# A minibinder against a Streptomyces SRCR domain-containing protein

Target, an SRCR domain-containing protein from an unclassified Streptomyces: MASSIPEGTTSPAGLETELDRIEHALATGRLTTLTGTGGAGRTLLAIHAAGRVRSLYRDGVRWADLAPVHDDELLLATVCEAVGLGGRTRRGPVEALVEVVCEGLAEMHLLLVLDSCEHVRPGCAHLLGEILTTSPGLTVLATSGQPLGVRGEQCVGVLGAGADPGPGPRPPR

Starting binder, 64 residues: GKVYMLLAVRPPDDDDDDDDDAGYNEIIDVVDSEEELKKVKKKAEKYAKDNGGSLYIKTFDYEQ

Modelled complex:
Amino acid sequence: MASSIPEGTTSPAGLETELDRIEHALATGRLTTLTGTGGAGRTLLAIHAAGRVRSLYRDGVRWADLAPVHDDELLLATVCEAVGLGGRTRRGPVEALVEVVCEGLAEMHLLLVLDSCEHVRPGCAHLLGEILTTSPGLTVLATSGQPLGVRGEQCVGVLGAGADPGPGPRPPR
Amino acid sequence: GKVYMLLAVRPPDDDDDDDDDAGYNEIIDVVDSEEELKKVKKKAEKYAKDNGGSLYIKTFDYEQ
Repeated sequence: MASSIPEGTTSPAGLETELDRIEHALATGRLTTLTGTGGAGRTLLAIHAAGRVRSLYRDGVRWADLAPVHDDELLLATVCEAVGLGGRTRRGPVEALVEVVCEGLAEMHLLLVLDSCEHVRPGCAHLLGEILTTSPGLTVLATSGQPLGVRGEQCVGVLGAGADPGPGPRPPR
Repeated sequence: GKVYMLLAVRPPDDDDDDDDDAGYNEIIDVVDSEEELKKVKKKAEKYAKDNGGSLYIKTFDYEQ
């Protein structure tokens, strides 16, 4: 097990509070969604948080890049690939693929990171409604400009509360 | 700044390209300096190989 957690952490300034909030949400719920503006910042926080908590998940942390995903079939294929189900479930309608995902995840204990859900939010909401019901060991960390609308979703706003001075110079007029 | 995400990626088996069961992406570690990357890389490669895949490192640039 390669658990090279950086001691004396070198996290960039301004991330520790947000990472603590994300970790708390992951410990207290099964779906946490990073919302707000600044998509690259949400992704950065998601991968940092995933790295920090990865040892808590027996089956690891899986990452699904949804930025290029604009339809439900590709969403399901991408999730299947991320969790190790790719290649055996390419046939059938979307509902059948959801059932395969539910069955494949039912006994796993993992964190699934769904990065950039913006283009497939309704499909994500449907999938998550199914798999969170059938897979009690599953925790999901999503990034999306707006909430996914799933019951039990905990939203953590990134940069939404204050104009953090992180970017530095002001934008040109 | 830079962040390095270390992934275990299982390569495609044959590329019958029926479906790319190209494996899966598991986050092994996330570090934010080349110095830390050097410390963890060997263990991450071993982990990936032990799980039938290889290490892939994805780099993210960000402004502080």

The site combines a helical face of the target (T43, L44, I47, H48, G51, R54) with a strand running from V61 to D65. The binder's second strand pairs with that target strand, while binder V3, M5, V30, F60 and Y62 cover the helical face. All structures and outcomes here are predictions from a model, and nothing was measured.

## N25->M and I27->R

Binder N25 and I27 make backbone hydrogen bonds to target W63 and V61 respectively, and I27 lies against both side chains. The mutant scores far below the baseline, the best design so far. The model cannot place it reliably. Arginine on a hydrophobic patch is a plausible cause, though M25 may contribute.

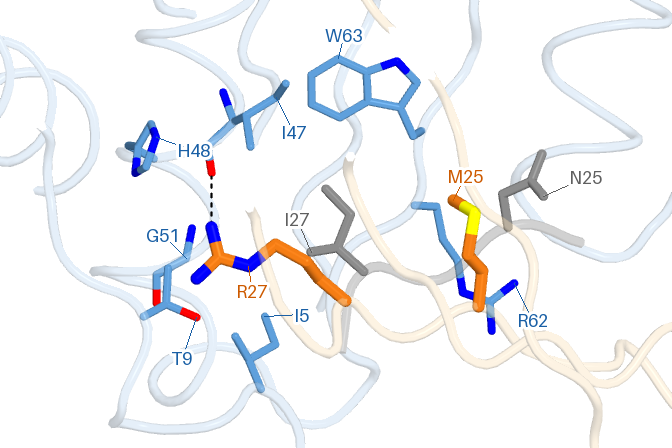
I27->R and N25->M near target R62 and W63, with old side chains gray, new ones orange and target residues blue. Throughout, dashed lines are the polar contacts of just the one model drawn; the text follows the consensus of the predictions, so the two can differ.

## E36->D and E63->Q

Neither binder residue, one in the helix and one near the C-terminus, has a steady target contact. The mutant comes out level in the prediction and is not kept. The new residues also stay clear of the target, although the pose shifts and binder D32 loses its hydrogen bond to target S11.

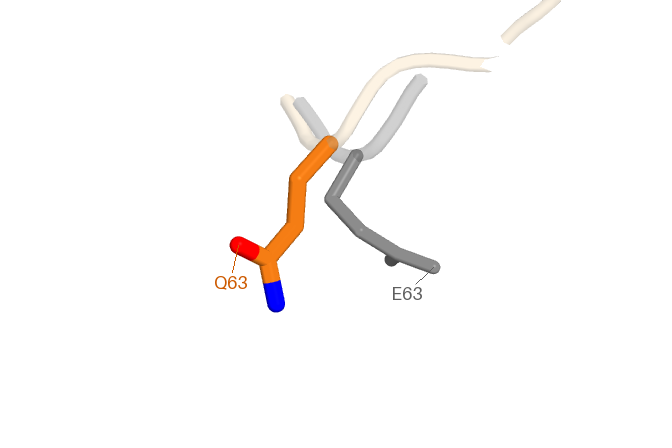
E63->Q, with no target residue close enough to draw.

## Y24->R and V30->E

On the binder's second strand, Y24 grazes target R62, E81, A82 and G84, while V30 sits against I47, H48 and G51. The calculation strongly disfavors the pair, and no dependable pose emerges. Burying a carboxylate at position 30 is probably costly, but the two effects cannot be separated.

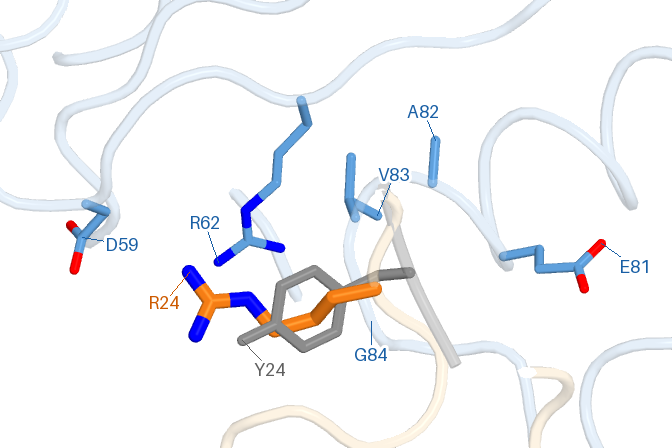
Y24->R near target R62, E81, A82 and G84.

## A22->F

Binder A22 is a loop residue with no lasting hold on the target. The mutant scores about the same as the baseline and is set aside. In a shifted pose, F22 meets target G84 and binder N25 gains a backbone bond to A82, while the D32 bond to S11 disappears. The changes may simply cancel.

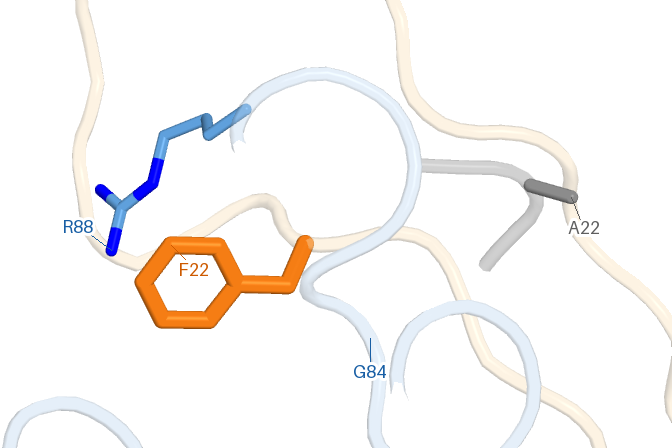
A22->F near target G84 and R88, with the old binder laid onto the new pose.

## V30->W

This time binder V30, resting on target I47, H48 and G51, changes alone. Predicted binding is weaker, and the binder's placement becomes uncertain. Valine fits closely where glycine flattens the helix surface, and an indole is probably too large for that space.

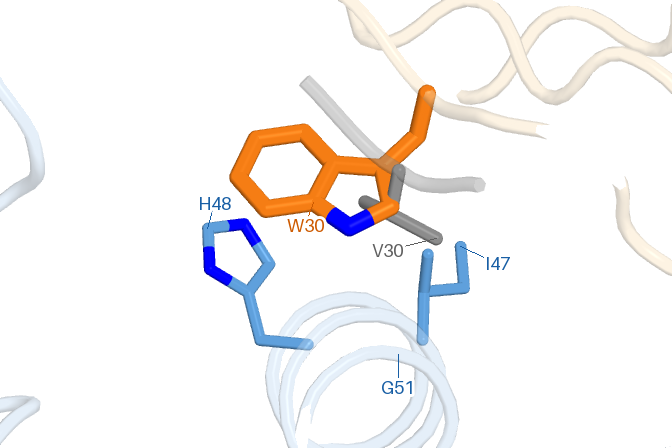
V30->W beside target I47, H48 and G51.

## I27->V

Binder I27 pairs with the backbone of target V61 and touches the V61 and W63 side chains. The mutant comes out ahead in the prediction and becomes the baseline. Valine preserves all these contacts. Elsewhere, binder K58 leaves W63 for a salt bridge with target D65, and D32 releases S11. A shorter, still beta-branched side chain may let the paired strands settle more comfortably.

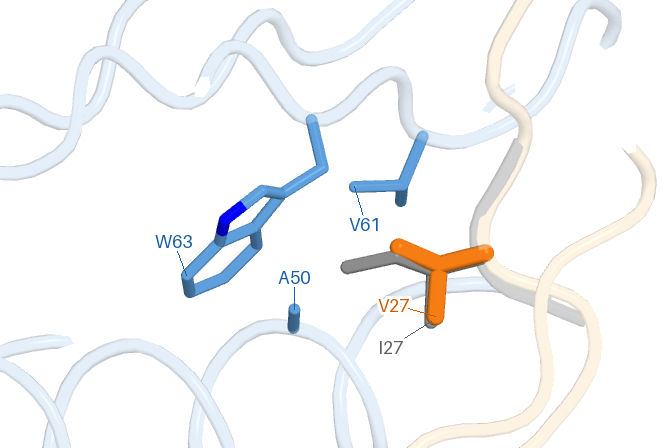
I27->V beside target A50, V61 and W63.

## N25->W and K58->H

Binder N25 now makes backbone bonds to target W63 and A82, and K58 bridges to D65. The mutant scores below the baseline. The pose moves, with W25 on P171 and H58 against P167 to P169 in the target's tail, while binder V3 loses L44 and I47. Contacts with the tail seem a poor exchange for those at the main site.

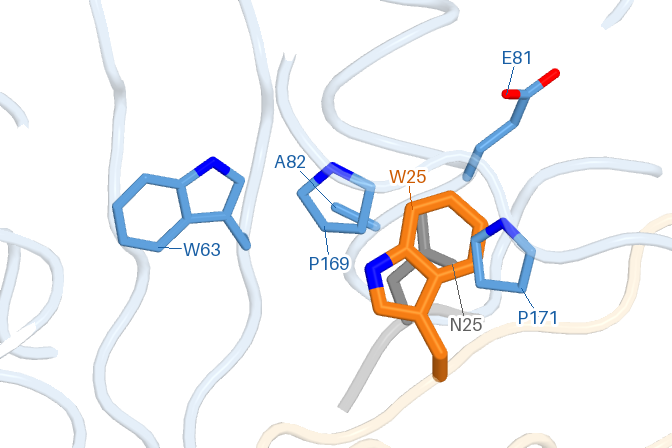
N25->W with target W63, E81, A82, P169 and P171.

## S33->T and G53->L

Both binder residues lie in loops, without steady contact with the target. The calculation favors the mutant, and both substitutions are carried forward. Neither new side chain engages the target, and the only gain is binder Y24 leaning on R62. The contacts do little to explain this result.

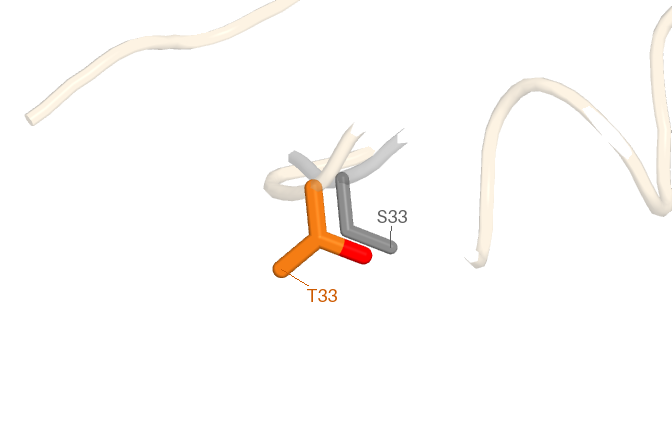
S33->T, with no target residue near enough to show.

## V30->I and F60->M

Binder V30 touches target I47 and G51, and F60, on the third strand, covers T43 and I47. This mutant falls far behind in the prediction. I30 keeps valine's partners, but M60 leaves I47 to lie against A40, T43 and L44, and the K58 salt bridge is lost. Either the missing ring or crowding at position 30 could be responsible.

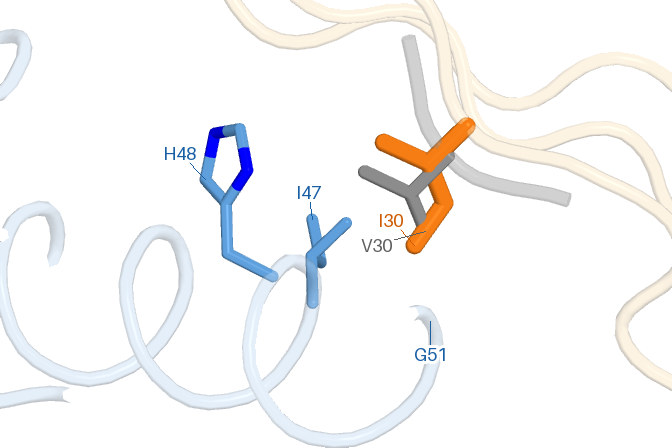
V30->I beside target I47, H48 and G51.

## A22->Q and K58->D

Binder A22 just brushes target G86, while K58 pairs with D65. Predicted binding is essentially unchanged, and the baseline stays. The pose shifts, Q22 skims E81, G86 and G87, and D58 finds no steady partner. The salt bridge therefore looks dispensable, unless Q22 compensates.

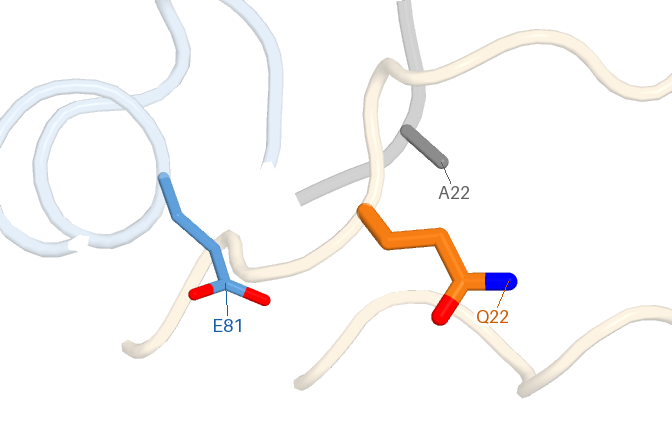
A22->Q near target E81.

## V3->I and N25->Y

Binder V3, on the first strand, contacts target L44, I47 and H48. N25 nestles against W63 and A82, hydrogen bonding to both backbones. The mutant scores far below the baseline, with no convincing docked arrangement. Both substitutions add bulk where the fit may already be snug.

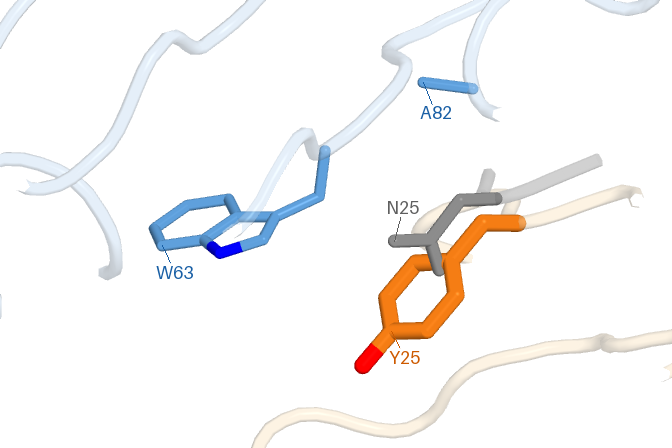
N25->Y beside target W63 and A82.

## N25->Q and V30->L

These substitutions lengthen binder N25, which bonds to target W63 and A82, and V30, which meets I47 and G51. Predicted binding is much weaker, and the model fails to settle on a pose. Each keeps its chemical character, so length or shape probably matters at one or both positions.

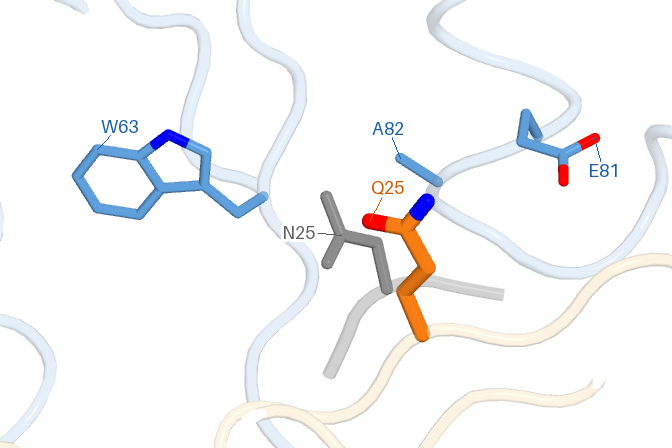
N25->Q near target W63, E81 and A82.

## M5->F

From the first strand, binder M5 reaches both target I47 and W63. The mutant is strongly disfavored by the calculation. F5 touches the same two residues, but the pose shifts. A rigid ring may push the binder out of position where flexible methionine can adapt.

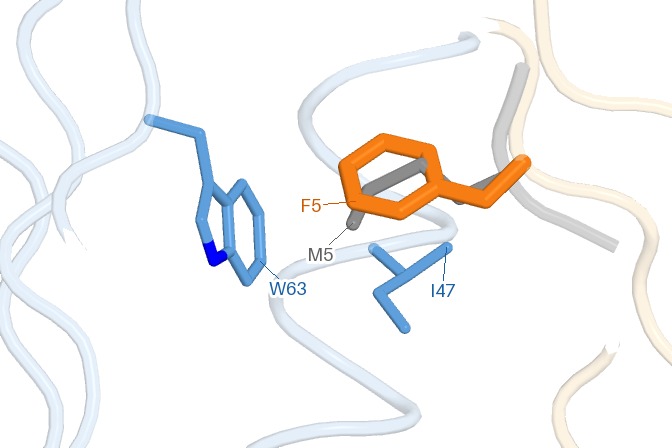
M5->F with target I47 and W63.

## Y24->H and V30->L

Binder Y24 lies on target R62 and shares a backbone bond with E81, while V30 faces I47 and G51. The pair comes out far behind in the prediction and cannot be docked with confidence. Leucine at 30 now appears in two poor mutants, which casts suspicion on it without clearing H24.

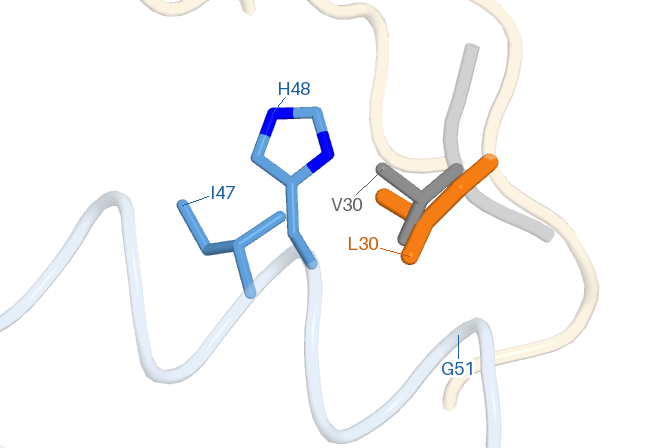
V30->L beside target I47, H48 and G51.

## V27->S and V30->A

Both binder valines shrink, V27 over target V61 and W63, and V30 over I47 and G51. The mutant scores far below the baseline and has no trustworthy pose. Losing hydrophobic surface and strand-favoring branched side chains together is a likely explanation.

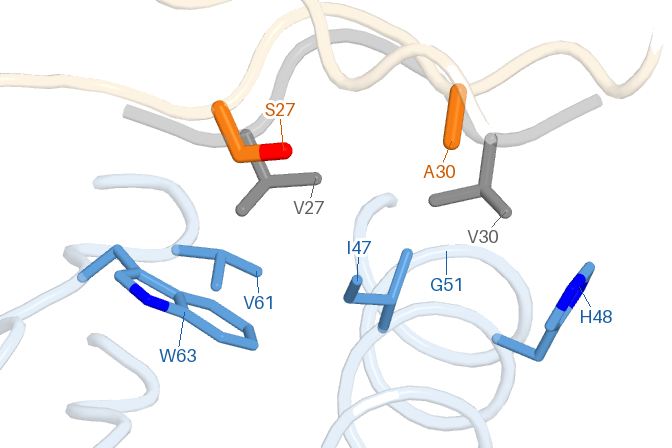
V27->S and V30->A with target I47, H48, G51, V61 and W63.

## A22->F and D32->E

Binder A22 lightly touches target G86, and D32 hydrogen bonds to H48. Predicted binding is stronger, and both substitutions are kept. In a shifted pose, F22 makes a backbone bond to D65 and lies against D65 and P68. E32 keeps the H48 bond and also rests against that residue.

The strand pairing changes too. Binder Y24 gives up R62 and E81 and takes over the W63 backbone bond from N25, while binder R10 forms a salt bridge with E81. A22->F alone made no difference on an earlier baseline, so the gain may depend on E32 or the intervening substitutions.

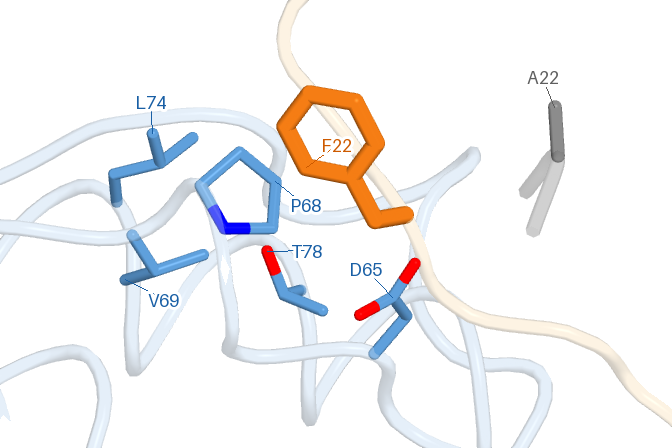
A22->F near target D65, P68 and V69, with the old binder laid onto the new pose.

## The resulting design and its target

The best design overall carries A22->F, I27->V, D32->E, S33->T and G53->L. It scores far above the start, with a confidently predicted interface.

Final sequence: GKVYMLLAVRPPDDDDDDDDDFGYNEVIDVVETEEELKKVKKKAEKYAKDNGLSLYIKTFDYEQ

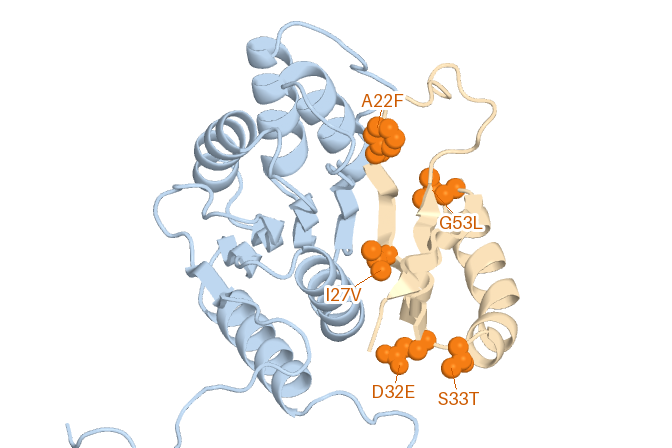
The whole final complex, target pale blue and binder pale orange, with side chains that differ from the start as orange spheres.

The predictions favor a binder that pairs with the target's strand, with binder F22, Y24 and V27 bonding to the backbone of D65, W63 and V61. Beside it, they favor closely fitted hydrophobic side chains: valine at 27 and 30, flexible methionine at 5, and the original V3, F60 and Y62 over the helix around target L44 and I47. Every mutant that replaces V30 or N25 loses ground, although N25 is never changed alone.

Polar contacts line the rim, with binder E32 on target H48, D29 on R54, R10 on E81, K58 on D65, and the acidic loop on R90 and R91. Their individual value is unproven. The calculations argue against extra bulk at 5, 25 or 30 and, less directly, against charge or very small side chains at 27 and 30.